Biochemist: What surface does the binder cover on this DUF930 domain-containing protein from Labrys?

Structural biologist: It lies across a helical face and the neighboring strands and loops, a mixture of hydrophobic and charged patches. No binder here has been made or tested, so all structures and binding effects are predictions.

Biochemist: The target sequence is: MKSTLLSIALIALALTPALARQNSKSSRTEAGLAKLAPADRFQQACDIELMERLRHESRPYKPDSVIAYALGDPHVSGDTLEGDGGAFRSGGIWYQYSFTCEATPDRMKVISLEYRVGEAVPRDQWDSHGLSIH

The starting design, a 72-residue minibinder, is: MSDKLLTPQDVAKFIKGNIDELAKSSPKFKEFVKKRDAEKVYEFIQNVFGGRKIDKESFSNLFDLYADIYLD

What happens with Lys16Asp and Tyr70Glu together?

Structural biologist: In binder helix 1, Lys16 forms a salt bridge with target Asp47, hydrogen-bonds to Gln44, Ser65 and Val66, and rests against Ile67. Tyr70, in helix 4, lies on target Met51, Asp64 and Ser65. Predicted affinity falls sharply, and no reliable pose emerges. Both new carboxylates would face acidic residues, so either could be responsible.

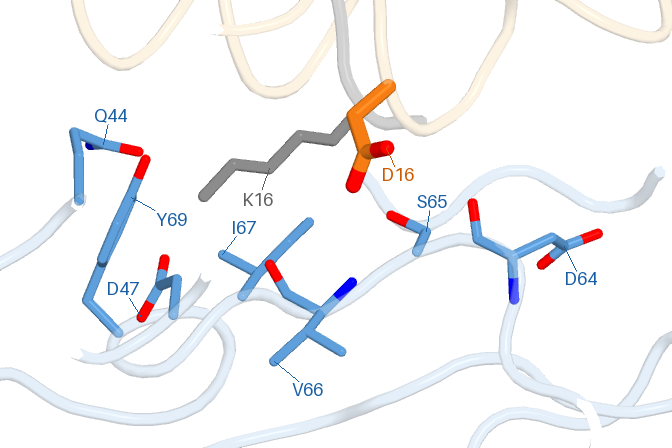
Lys16Asp, overlaid on the earlier pose near target Gln44, Asp47 and Val66, with the old side chain gray, the new one orange and target residues blue. Dashes in these pictures mark polar contacts in a single prediction; the description keeps to bonds found in a majority of the models.

Biochemist: And Lys16Asp paired with Phe14Tyr?

Structural biologist: Phe14, also in helix 1, has no steady target contact, whereas Lys16 has that whole network. This mutant is expected to be a much weaker binder, again with uncertain placement. The shared Lys16Asp is the likely cause, though it is never tried alone.

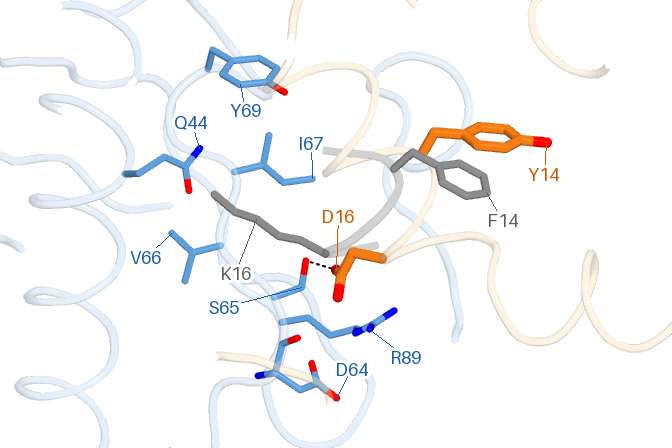
Lys16Asp and Phe14Tyr, with target Gln44, Val66 and Ile67.

Biochemist: What about Asn61Gln with Tyr70Val?

Structural biologist: Asn61, in helix 4, touches target Lys35, and Tyr70 covers the Met51 patch. The pair is predicted to weaken binding. With no trustworthy pose, I cannot say which change matters.

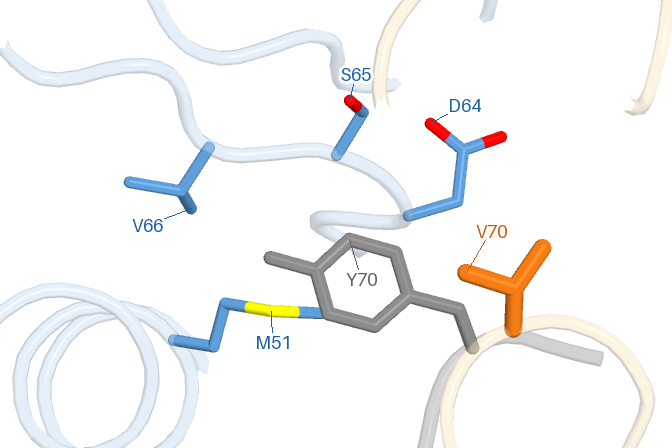
Tyr70Val, with target Met51, Asp64 and Ser65.

Biochemist: Tyr66Arg by itself?

Structural biologist: This helix 4 tyrosine hydrogen-bonds to target Gln44 and sits against both it and Ile48. Predicted affinity decreases. The binding mode becomes unclear, but a flexible, charged arginine may be a poor substitute for a ring beside Ile48.

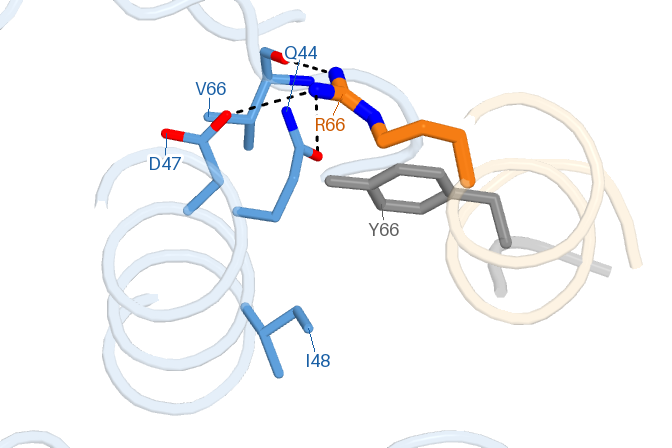
Tyr66Arg, with target Gln44, Asp47 and Ile48.

Biochemist: How does Asp20His fare?

Structural biologist: Asp20, in helix 1, pairs with target Arg89 but also lies near the like-charged target Asp64. Predicted affinity is about unchanged. Histidine leans on that aspartate, and the relieved repulsion may offset the lost salt bridge.

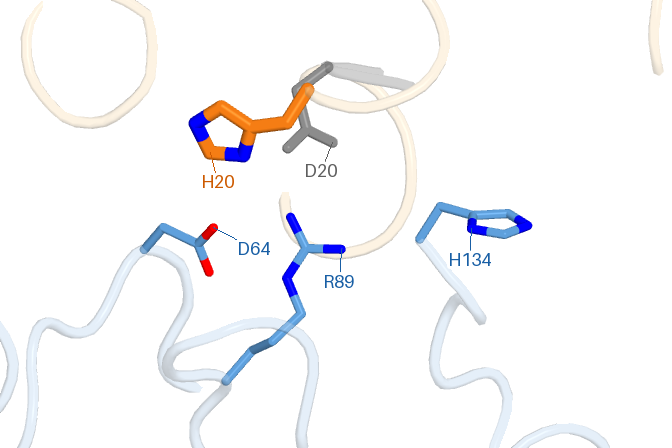
Asp20His, with target Asp64 and Arg89.

Biochemist: And a larger ring, Tyr70Trp?

Structural biologist: It replaces the tyrosine on target Met51, Asp64 and Ser65, and is predicted to leave binding much as it was. Tryptophan makes no lasting contact, so the contacts don't explain the tolerance. The starting sequence remains the best design so far.

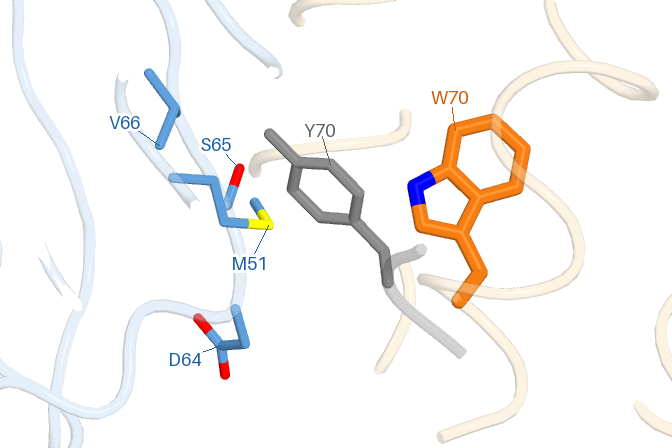
Tyr70Trp, with target Met51, Asp64 and Ser65.

Biochemist: What do Gln9Arg and Asp68Val do together?

Structural biologist: Gln9, in helix 1, lies against target Tyr69 and hydrogen-bonds to it through its own backbone. Asp68, in helix 4, forms a salt bridge with target Arg28. The combination is predicted to strengthen binding, and both changes are kept. Arg9 retains the Tyr69 contacts and reaches target Asp73. Val68 settles on target Arg28 and Thr29, while binder Asp72 takes over the bridge to Arg28. Either the added charge pair or the new packing could account for the gain.

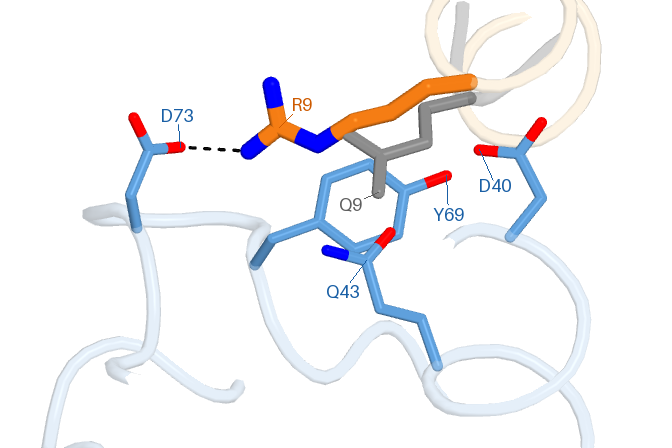
Gln9Arg, with target Tyr69 and Asp73.

Biochemist: Building on that, Asp20Arg?

Structural biologist: Asp20 still sits between an attractive target Arg89 and a repulsive target Asp64. Predicted affinity rises, giving a new best design so far. Arg20 forms a salt bridge with that aspartate and hydrogen-bonds to its backbone, while binder Glu21 picks up Arg89. Turning repulsion into attraction probably supplies what the largely neutral histidine could not.

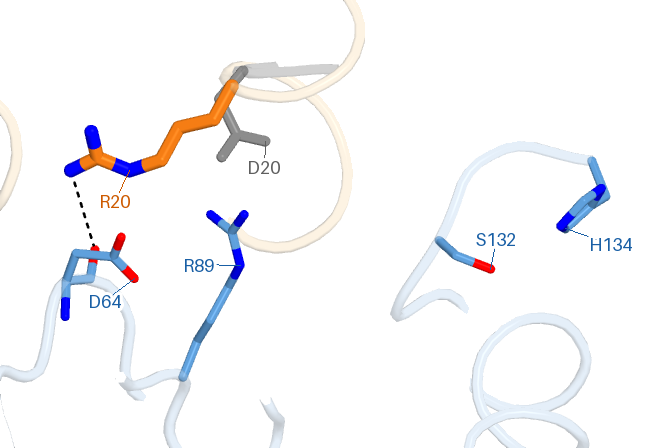
Asp20Arg, with target Asp64 and Arg89.

Biochemist: What about Lys13Asn?

Structural biologist: Lys13, in helix 1, stretches over target Ile67, Tyr69 and Ala70 and hydrogen-bonds to the backbones of Ala70 and His129. The change is predicted to impair binding severely. Asparagine still touches Ile67 and hydrogen-bonds to Tyr69, but seems too short to reach those backbones. Binder Lys16 and Arg20 also lose contacts, suggesting that the disturbance spreads along the helix.

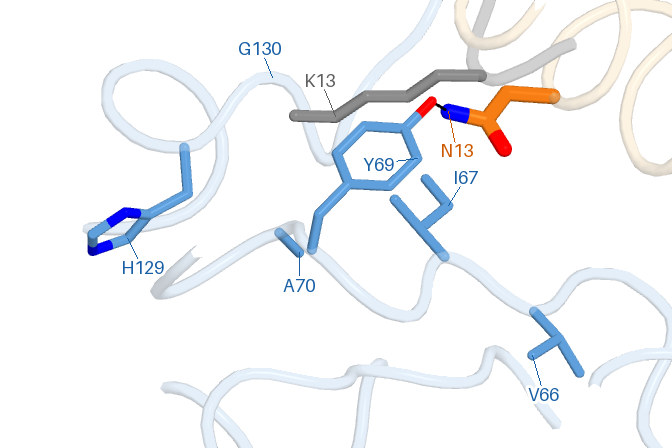
Lys13Asn, with target Ile67, Tyr69, Ala70 and His129.

Biochemist: And Arg9Ile?

Structural biologist: Arg9 holds target Tyr69 and Asp73. The mutant is expected to be a weaker binder. Isoleucine keeps the Tyr69 contacts and adds target Gln43, but cannot pair with Asp73, which suggests that the positive charge contributes.

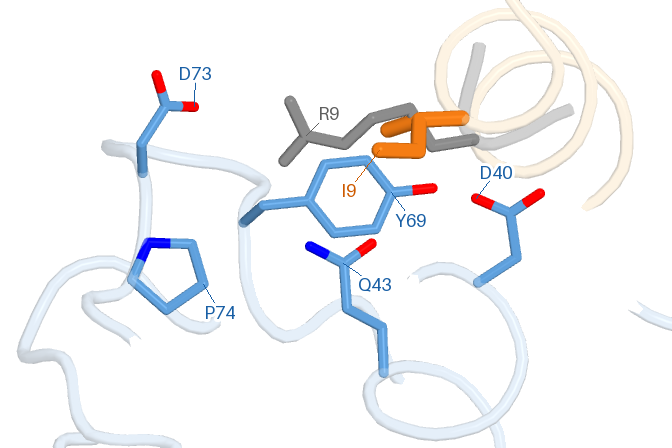
Arg9Ile, with target Gln43, Tyr69 and Asp73.

Biochemist: What does Gly17Val do?

Structural biologist: Gly17, in helix 1, only grazes target Trp94, Gly130, Leu131 and Ser132. Predicted affinity increases, and valine joins the best design so far. It nestles against Trp94 and Leu131, with a backbone hydrogen bond to target Arg89, and binder Phe49 now meets target His134. Filling that hydrophobic space apparently outweighs the loss of the salt bridges made by binder Arg20 and Glu21.

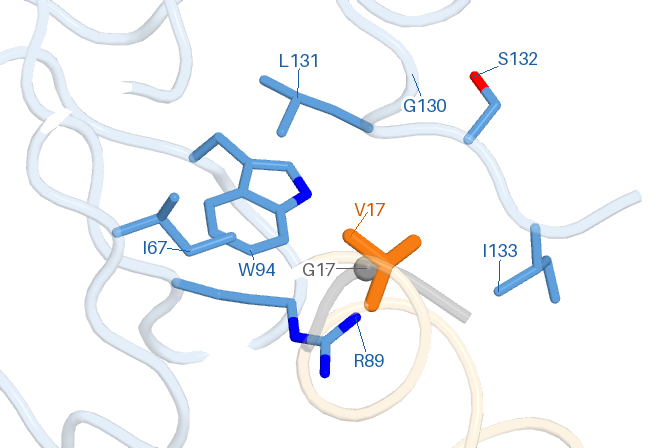
Gly17Val, with target Arg89, Trp94 and Leu131.

Biochemist: Asp10Glu?

Structural biologist: Asp10 is in helix 1 but makes no persistent target contact. Predicted affinity holds steady. Glutamate makes none either and keeps the same charge, which probably explains it. The change is not kept.

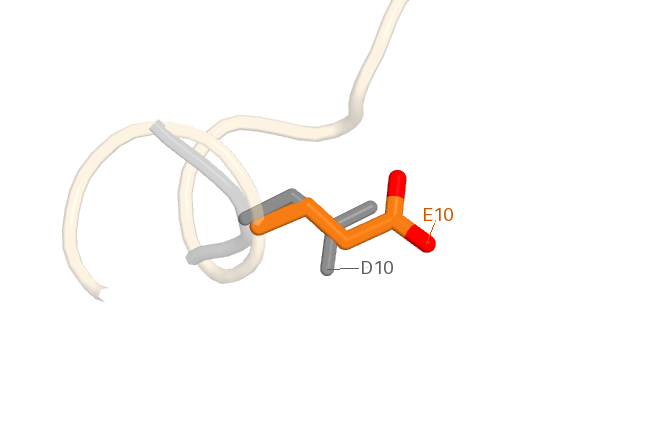
Asp10Glu, with no target residue close enough to be drawn.

Biochemist: And Ile69Val?

Structural biologist: Ile69, in helix 4, contacts target Thr29 and Ile48, and its backbone hydrogen-bonds to Arg55. Binding is predicted to stay about the same. Valine gives up Thr29 but preserves the other two, which seems sufficient. Isoleucine stays.

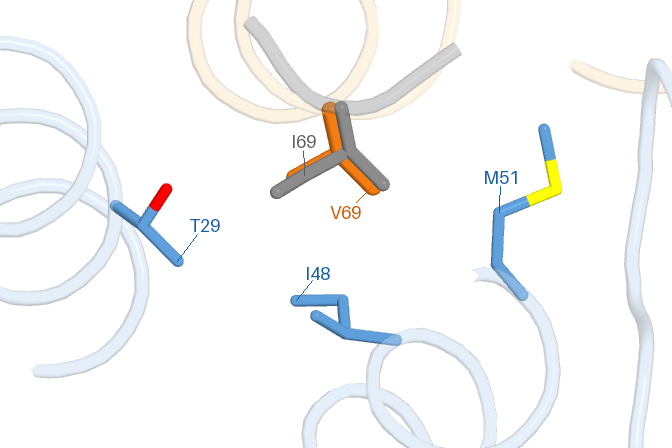
Ile69Val, with target Thr29 and Ile48.

Biochemist: What about Lys4Asp with Val68Asp?

Structural biologist: Lys4, in a binder loop, has no regular partner on the target, while Val68 now rests on target Lys25 and Arg28. Predicted affinity drops steeply. Asp68 regains its salt bridge to Arg28, and Asp4 stays out of contact. Valine's packing may be worth more than that bridge, but an indirect effect of the charge reversal at position 4 cannot be excluded.

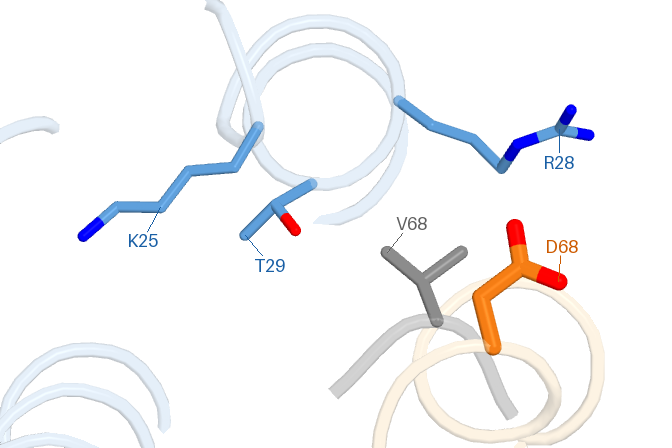
Val68Asp, with target Lys25, Arg28 and Thr29.

Biochemist: How about Arg20Lys?

Structural biologist: At this stage Arg20 simply lies against target Asp64. The mutant is expected to bind about equally well. Lysine makes the same contact, so either long, positive side chain appears to serve. Arginine is retained.

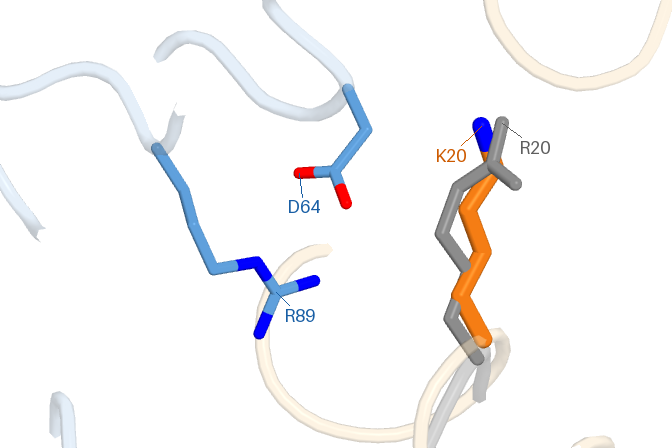
Arg20Lys, with target Asp64 and Arg89.

Biochemist: And Tyr70Phe?

Structural biologist: Tyr70 now touches target Met51, Ser65 and Val66. Removing its hydroxyl is predicted to weaken binding. Phenylalanine contacts target Asp64 instead, and binder Glu21 comes close to that same negative charge. A polar group on the ring may help, since tryptophan also has one, but no hydrogen bond is seen to confirm this.

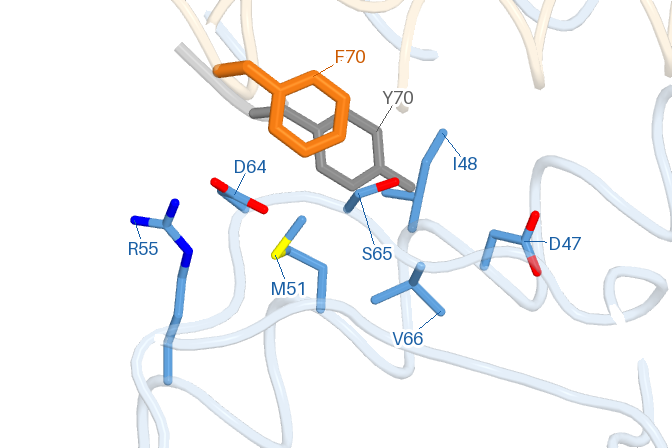
Tyr70Phe, with target Met51, Asp64, Ser65 and Val66.

Biochemist: What happens with Arg9Met and Asp72Ser?

Structural biologist: Arg9 engages target Tyr69 and Asp73, and Asp72, at the binder's C-terminus, just brushes target Arg55. This is expected to be a far weaker binder. Like isoleucine, methionine contacts target Gln43 and Tyr69 without the Asp73 bridge, while Ser72 scarcely reaches target Lys25. Losing that bridge probably contributes, but the two effects cannot be separated.

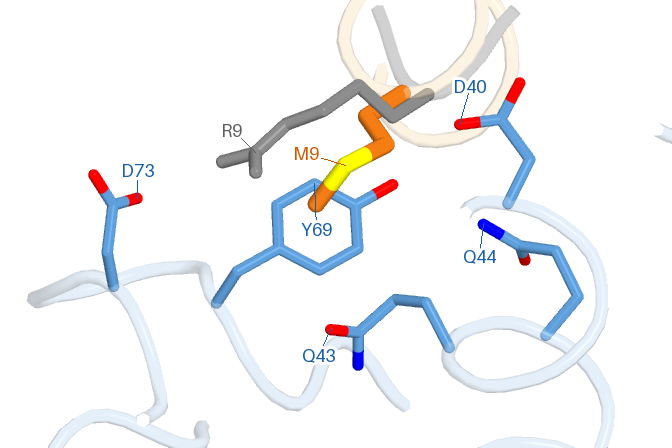
Arg9Met, with target Gln43, Tyr69 and Asp73.

Biochemist: And Leu65Asn?

Structural biologist: Leu65, in helix 4, fits against target Thr29 and Gly32. Predicted affinity decreases greatly. Asparagine touches target Leu36 instead, and binder Asn61, Leu62 and Val68 each lose a contact. The flat patch at Gly32 probably needs a hydrophobic side chain to seat this helix.

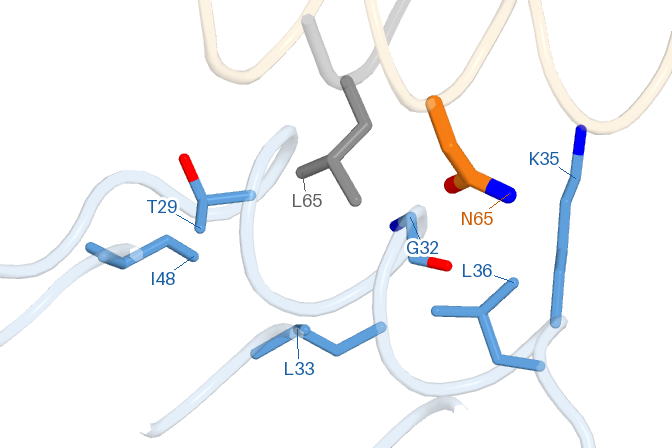
Leu65Asn, with target Thr29, Gly32 and Leu36.

Biochemist: Which design is best overall?

Structural biologist: The one carrying Gln9Arg, Gly17Val, Asp20Arg and Asp68Val. It is expected to be a much stronger binder than the start, and its interface is modelled with confidence.

Its sequence is: MSDKLLTPRDVAKFIKVNIRELAKSSPKFKEFVKKRDAEKVYEFIQNVFGGRKIDKESFSNLFDLYAVIYLD

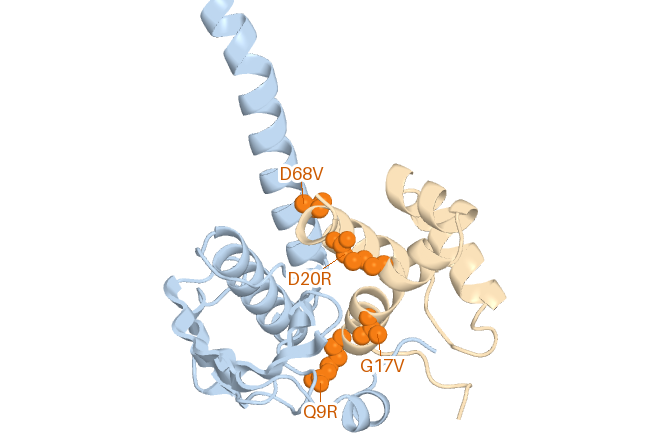
The final complex, with the target pale blue, the binder pale orange and the side chains that differ from the start as orange spheres.

Biochemist: So what does this target want from a binder?

Structural biologist: Along binder helix 1, the predictions favor long, positive side chains: Arg9 for target Asp73, Lys13 reaching the backbone of target His129, Lys16 for target Asp47, and arginine or lysine at position 20 beside target Asp64. Among them, position 17 suits a compact hydrophobic residue against target Trp94 and Leu131.

Along helix 4, they favor mainly nonpolar packing: Leu65 over target Gly32, isoleucine or valine at position 69 on target Ile48, and probably valine at position 68. Tyrosine suits positions 66 and 70, with tryptophan tolerated at 70.

They argue against acidic residues facing target Asp47 or Asp64, an uncharged residue at binder position 9, short polar side chains at 13 or 65, arginine at 66 and phenylalanine at 70.